The site on this CDGSH-type iron-binding zinc finger protein from ticks (Ixodoidea) poses a mixed chemical problem. Aromatic and aliphatic side chains lie among lysines and arginines, so a binder must cover nonpolar surface while accommodating positive charge.

Target sequence: MFAVTNTALKTLKMRSLVRLQAVSCSTTAAPKEPVKKGQIAKRIPAFVKLEAGKTYSWCACGLSKKQPFCDGAHKGKEHGIGPVRFTVEESKKYLLCRCKQTNNRPFCDLTHVKTFIPEPVRGALKIKL

Starting minibinder, 73 residues: SSMRVIRAMRRDADDYKRRIERKLGGGAYLLEPVVDDMFNEFVDEVLAHDDEDIQEDILKEFRLILKIFERLL

Predicted complex (target, then binder):
Amino acid sequence: MFAVTNTALKTLKMRSLVRLQAVSCSTTAAPKEPVKKGQIAKRIPAFVKLEAGKTYSWCACGLSKKQPFCDGAHKGKEHGIGPVRFTVEESKKYLLCRCKQTNNRPFCDLTHVKTFIPEPVRGALKIKL
Amino acid sequence: SSMRVIRAMRRDADDYKRRIERKLGGGAYLLEPVVDDMFNEFVDEVLAHDDEDIQEDILKEFRLILKIFERLL
Repeated sequence: MFAVTNTALKTLKMRSLVRLQAVSCSTTAAPKEPVKKGQIAKRIPAFVKLEAGKTYSWCACGLSKKQPFCDGAHKGKEHGIGPVRFTVEESKKYLLCRCKQTNNRPFCDLTHVKTFIPEPVRGALKIKL
Repeated sequence: SSMRVIRAMRRDADDYKRRIERKLGGGAYLLEPVVDDMFNEFVDEVLAHDDEDIQEDILKEFRLILKIFERLL
């Protein structure tokens, strides 16, 4: 996703894709303590229909058997990663993260694409999950 | 139908593999299994849904990912 971003896309991405996320990617200060991410459950998002006003519980640890939603598997684990509770404002289709690496929990932000790239290649291209 | 979507994804995956073979020659060997993995996971996802509008969204996501991969190379 970001081999092309090292030179040209860094500058253009900041302006054209901004929902503040691209601005955050070019931040003047990186977070000191990154959000602890769970293990990858699946490398593609869940395609789900959600109802406005209903509360859902998104699995953040990656251990749930009912992905993308929590089933209690996070409890008693040393990682300390608990679910993310959320609601939506519109009843429609959503893409919920199953790779657990999104920076917009619980929604897919295309970070899952990076998980298809083998680790040695990701390291060489400096692609962070 | 699911078969229409799966055939479209196969065509797109095959077209992409031909493009990376032309660009990278022998180096494409490292990426073709990645494309095959993606294709198979997306086929499984299409088959997991009966809803045609969800199947169409899955196809759109697959195409988006191939475009992202092309830009990474």

In the starting design, binder helix 2 lies against target Ile44 and Phe116, while helix 3 runs from target Phe47 to Leu110, Val113 and Ile117. Acidic binder residues pair with target Arg43, Lys49, Lys93 and Arg98. All structures and binding outcomes here are computed predictions, not measurements. Each mutant is compared with the template, the best design so far.

## Mutant 1: Glu61Ile

Glu61Ile, in helix 3, is predicted to be deleterious. Isoleucine keeps the contact with target Phe47 and adds Leu95, but the binder shifts and its Glu45 leaves Phe47. A β-branched hydrocarbon may fit here less well than flexible, polar glutamate.

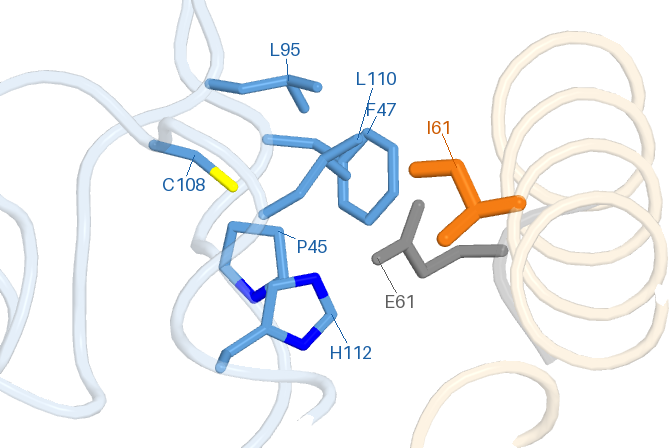
Glu61Ile near target Phe47 and Leu95, with the old side chain gray, the new one orange and target residues blue. Dashes in these pictures mark polar contacts in a single prediction; the text follows the consensus of the predictions, so the two can differ.

## Mutant 2: Leu72Glu

Leu72Glu, late in helix 3, is predicted to be neutral. Leucine only grazes the target, and glutamate finds no lasting partner. The binder repositions, gaining packing on target Lys93 and losing some on Leu110, His112 and Ile117. The template stays as it is.

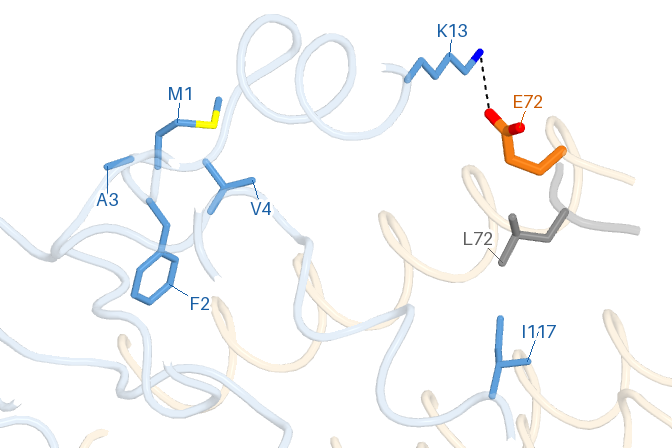
Leu72Glu with target Met1, Val4 and Ile117.

## Mutant 3: Glu41Ala

The helix 2 swap Glu41Ala is predicted to be tolerated, but is not kept. Alanine still touches target Phe116 and adds Ile44, while the salt bridges from binder Glu41 and Asp37 to target Arg43 disappear. Those ion pairs therefore seem dispensable.

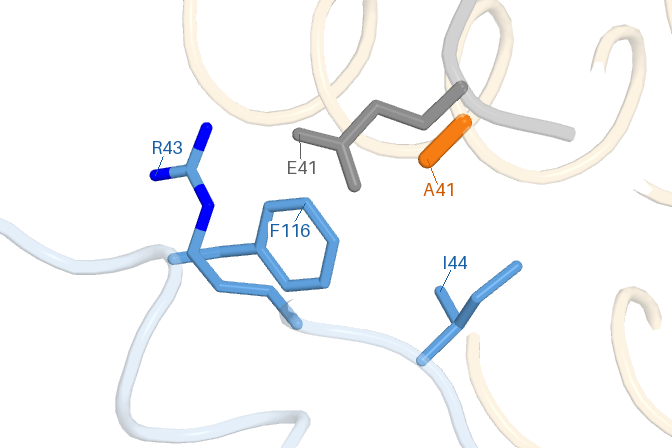
Glu41Ala with target Arg43, Ile44 and Phe116.

## Mutant 4: Ile58Glu

Ile58Glu comes out behind in the prediction. Both side chains reach from helix 3 to target Phe47, but holding a carboxylate against that ring probably carries a desolvation cost. Binder Glu45 also loses Phe47 as the complex shifts, although binder Glu41 gains a hydrogen bond to the target's Arg43 backbone.

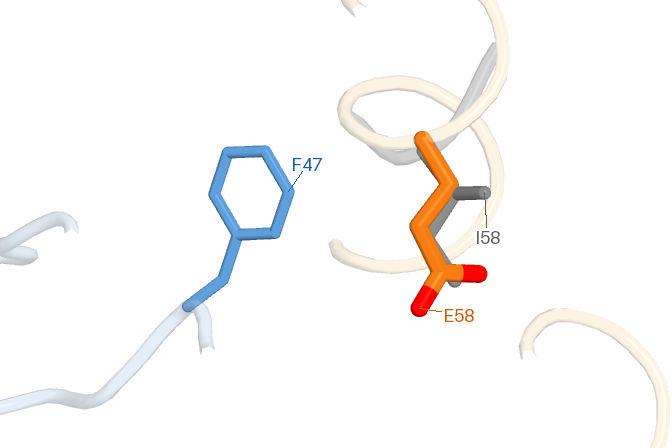
Ile58Glu beside target Phe47, with the old binder overlaid on the new pose.

## Mutant 5: Phe69Met

Phe69Met, in helix 3, is predicted to be neutral and is set aside. Methionine keeps target Val113 but gives up Ile117, while a shift brings binder Leu30 onto target Val121. One nonpolar contact may compensate for the other.

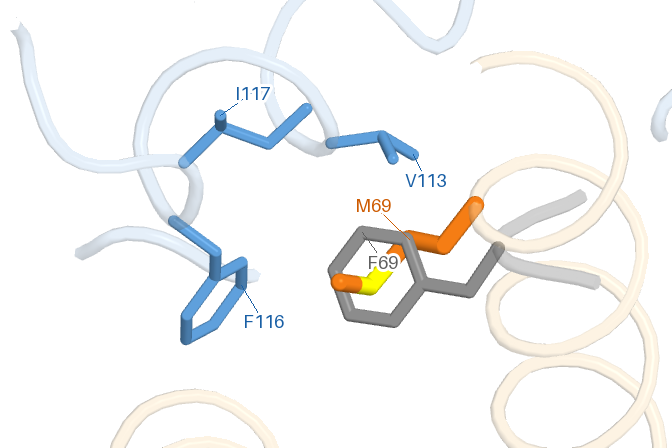
Phe69Met with target Val113, Phe116 and Ile117.

## Mutant 6: Glu45Tyr

Glu45Tyr, in helix 2, is predicted to be severely damaging. Tyrosine retains packing against target Ile44 and Phe47 and adds hydrogen bonds to the backbone at Pro45 and Phe47. It cannot replace the salt bridge to target Arg98, however. The missing charge is a likely cause, though the bulky ring and the shifted binder may contribute.

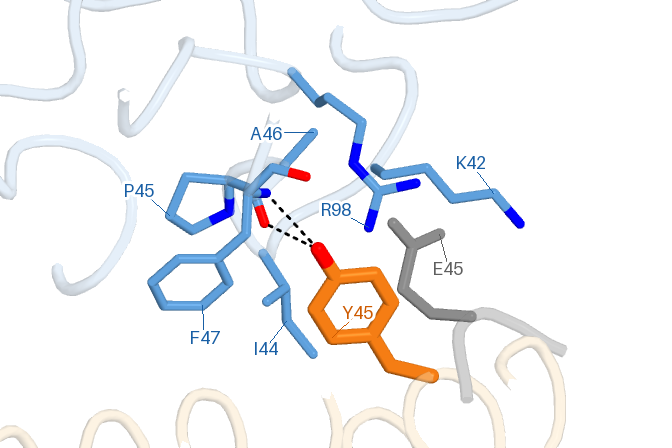
Glu45Tyr with target Ile44, Pro45, Phe47 and Arg98.

## Mutant 7: Glu61Pro

Glu61Pro falls behind the template in the prediction. Proline hardly reaches target Phe47, where glutamate rests, and it lacks the amide hydrogen that a helix needs. Distortion of helix 3 could explain why other contacts with target Phe47, His112 and Val113 vanish as new ones form with Leu12 and Phe116.

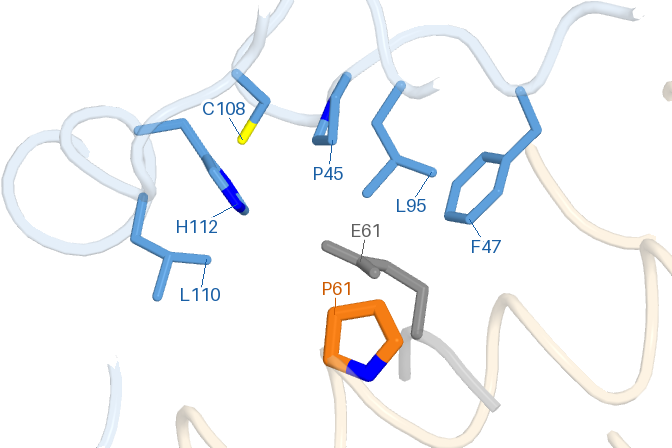
Glu61Pro with target Phe47, Leu95 and His112.

## Mutant 8: Leu31Met

Leu31Met, in helix 2, is predicted to be beneficial and becomes the template. Neither side chain makes a persistent contact with the target. The binder settles differently, but the contacts do not explain the gain.

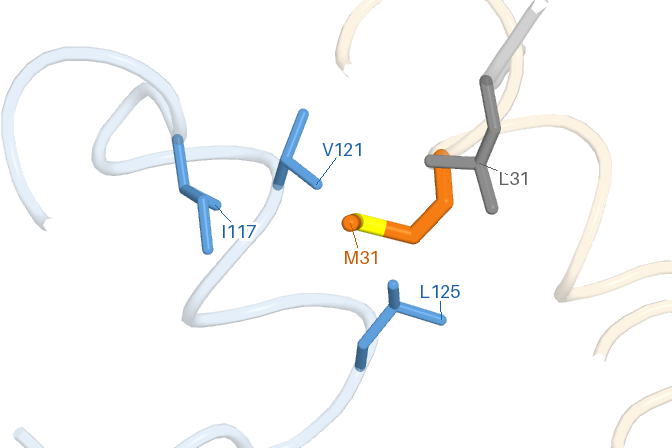
Leu31Met with target Ile117, Val121 and Leu125.

## Mutant 9: Ile65Met

Ile65Met comes out level in the prediction, leaving the template unchanged. From helix 3, the longer methionine keeps target His112 and Val113 and also reaches Phe116. Binder Ile68 gains target Leu110, but binder Phe69 loses target Ile117, which may cancel the benefit.

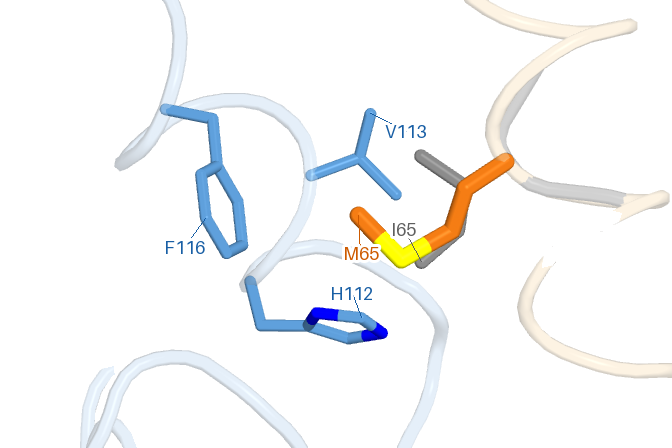
Ile65Met with target His112, Val113 and Phe116, the old binder overlaid on the new pose.

## Mutant 10: Gly27Lys

Gly27Lys, in the loop between helices 1 and 2, is predicted to be advantageous and is carried forward. Glycine has no stable target contact, whereas lysine lies against target Leu125. Binder Leu24 joins it there, and binder Ile68 meets target Leu9. No salt bridge appears, so lysine's methylene chain probably matters more than its charge.

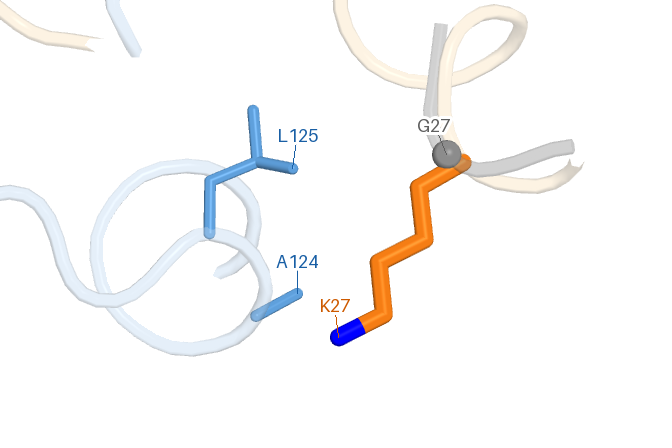
Gly27Lys with target Ala124 and Leu125, the old binder overlaid on the new pose.

## Mutant 11: Ile65Met with Lys27 present

Ile65Met comes out ahead in this prediction and enters the template. Methionine again adds target Phe116, and binder Ile68 again gains target Leu110, but now nothing is lost. Binder Glu45 and Ile54 also pick up target Phe47 and Lys49, respectively. Only Lys27 separates this design from mutant 9, suggesting that a swap's value can depend on a residue far away in the sequence.

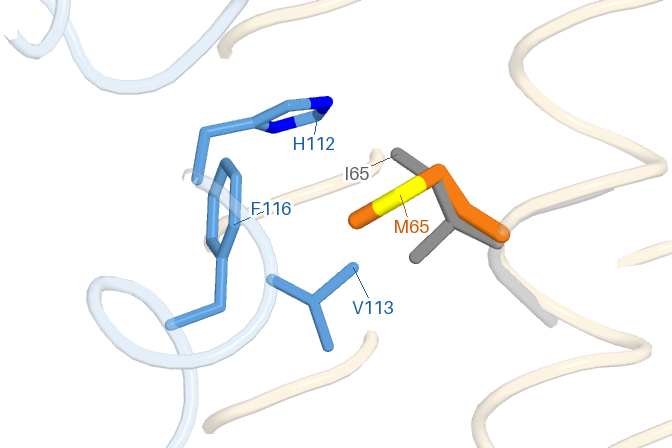
Ile65Met with target His112, Val113 and Phe116.

## Mutant 12: Lys27Tyr

The loop swap Lys27Tyr is predicted to be deleterious. Tyrosine contacts target Val121 instead of Leu125, and binder Leu24, Leu30 and Met31 all lose Leu125 too. New contacts with target Pro118, Phe47 and His112 apparently cannot make up for dismantling this hydrophobic cluster.

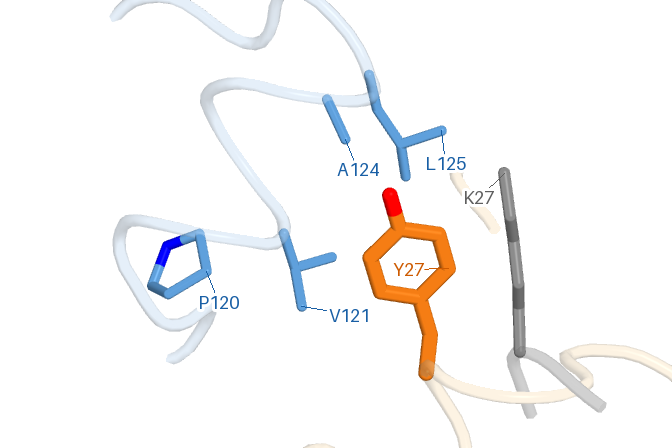
Lys27Tyr with target Val121 and Leu125.

## Mutant 13: Asp53Tyr

Asp53Tyr, early in helix 3, is predicted to be damaging. Aspartate only brushes target Lys93, and tyrosine holds no contact, so the effect is probably indirect. Binder Asp51 loses its salt bridge to target Lys49, binder Ile54 leaves that same lysine, and binder Glu45 slips off target Phe47.

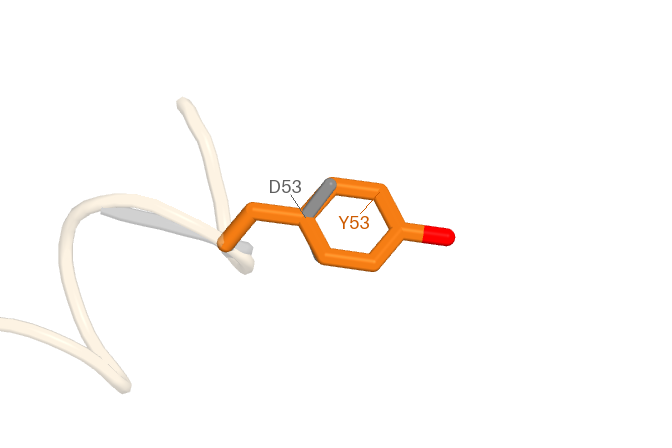
Asp53Tyr, with the old binder overlaid on the new pose and no target residue near enough to draw.

## Mutant 14: Glu41Asp

Glu41Asp is predicted to be neutral and is not adopted. The shorter acid keeps the salt bridge to target Arg43 and the contact with Phe116, and trades packing on Arg43 for Ile44. Binder Asp37 loses its own bridge, again suggesting that pairing with this arginine matters little.

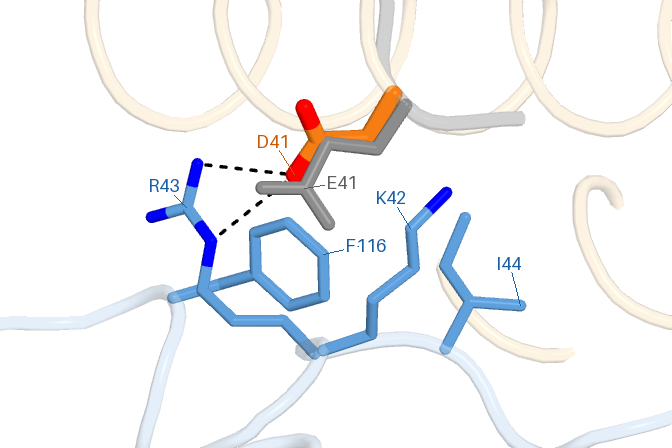
Glu41Asp with target Arg43, Ile44 and Phe116.

## Mutant 15: Lys67Arg

In helix 3, Lys67Arg is predicted to be tolerated, and the template stands. Lysine rests on target Leu12, whereas arginine only skims Met14. The Leu12 contact appears to contribute little.

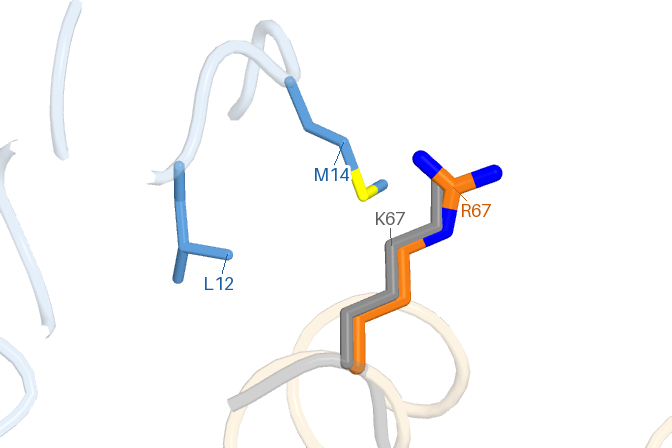
Lys67Arg with target Leu12 and Met14.

## Mutant 16: Leu72Ile

Leu72Ile comes out even in the prediction, so leucine stays. In this template it touches target Ile127 and Leu129, and isoleucine does the same. This patch seems indifferent to where the side chain branches.

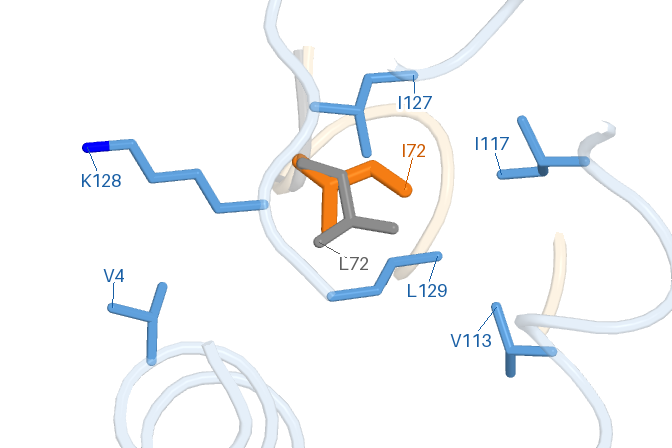
Leu72Ile with target Ile127 and Leu129.

## Mutant 17: Lys67Asp

The charge reversal Lys67Asp is predicted to be neutral and is not retained. Aspartate exchanges packing on target Leu12 for a salt bridge to target Arg15, and binder Leu64 gains target Ser16. Position 67 appears to accept either charge.

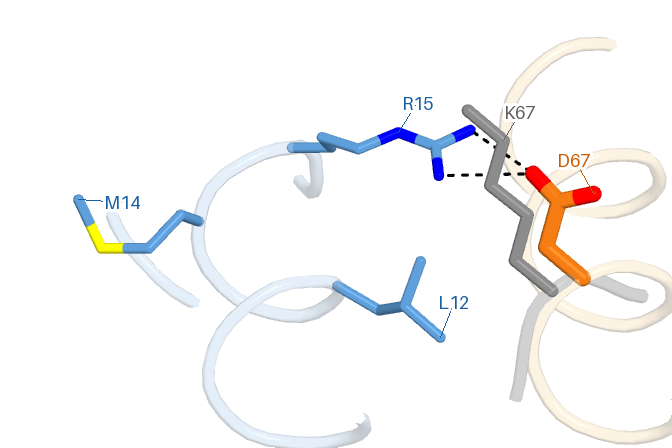
Lys67Asp with target Leu12, Met14 and Arg15.

## What the target asks of a binder

The best design is mutant 11, Gly27Lys + Leu31Met + Ile65Met. It comes out far ahead of the start in the prediction, with a confidently modelled interface.

Its sequence: SSMRVIRAMRRDADDYKRRIERKLGGKAYLMEPVVDDMFNEFVDEVLAHDDEDIQEDILKEFRLMLKIFERLL

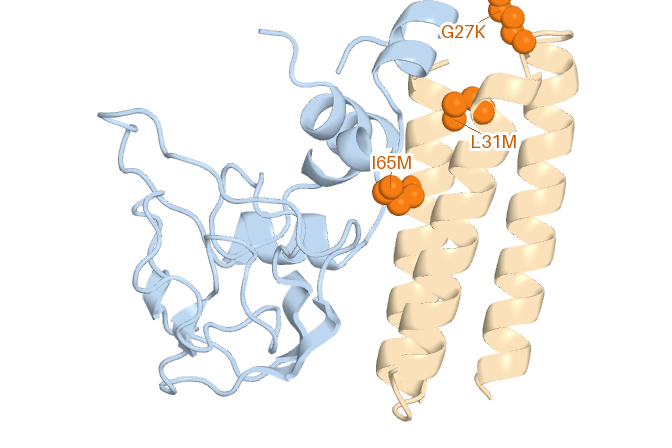
The final complex, with the target pale blue, the binder pale orange and the side chains of Gly27Lys + Leu31Met + Ile65Met as orange spheres.

Around target Phe47, the predictions favor a nonpolar side chain surrounded by acids. Binder Ile58 and Glu61 meet the ring, while binder Glu45, Asp51 and Asp57 pair with target Arg98, Lys49 and Lys93, respectively.

On the target's hydrophobic stretch, they favor long, flexible side chains. Binder Lys27 gathers with Leu24, Leu30 and Met31 around target Leu125, and in that setting binder Met65 is preferred against target His112, Val113 and Phe116. Binder positions 41, 67, 69 and 72 tolerate the swaps tried.

The predictions disfavor tyrosine at binder positions 27, 53 and especially 45, an acid at 58, and isoleucine or proline at 61. They favor added packing when it leaves the contacts with target Phe47, Arg98 and Leu125 intact.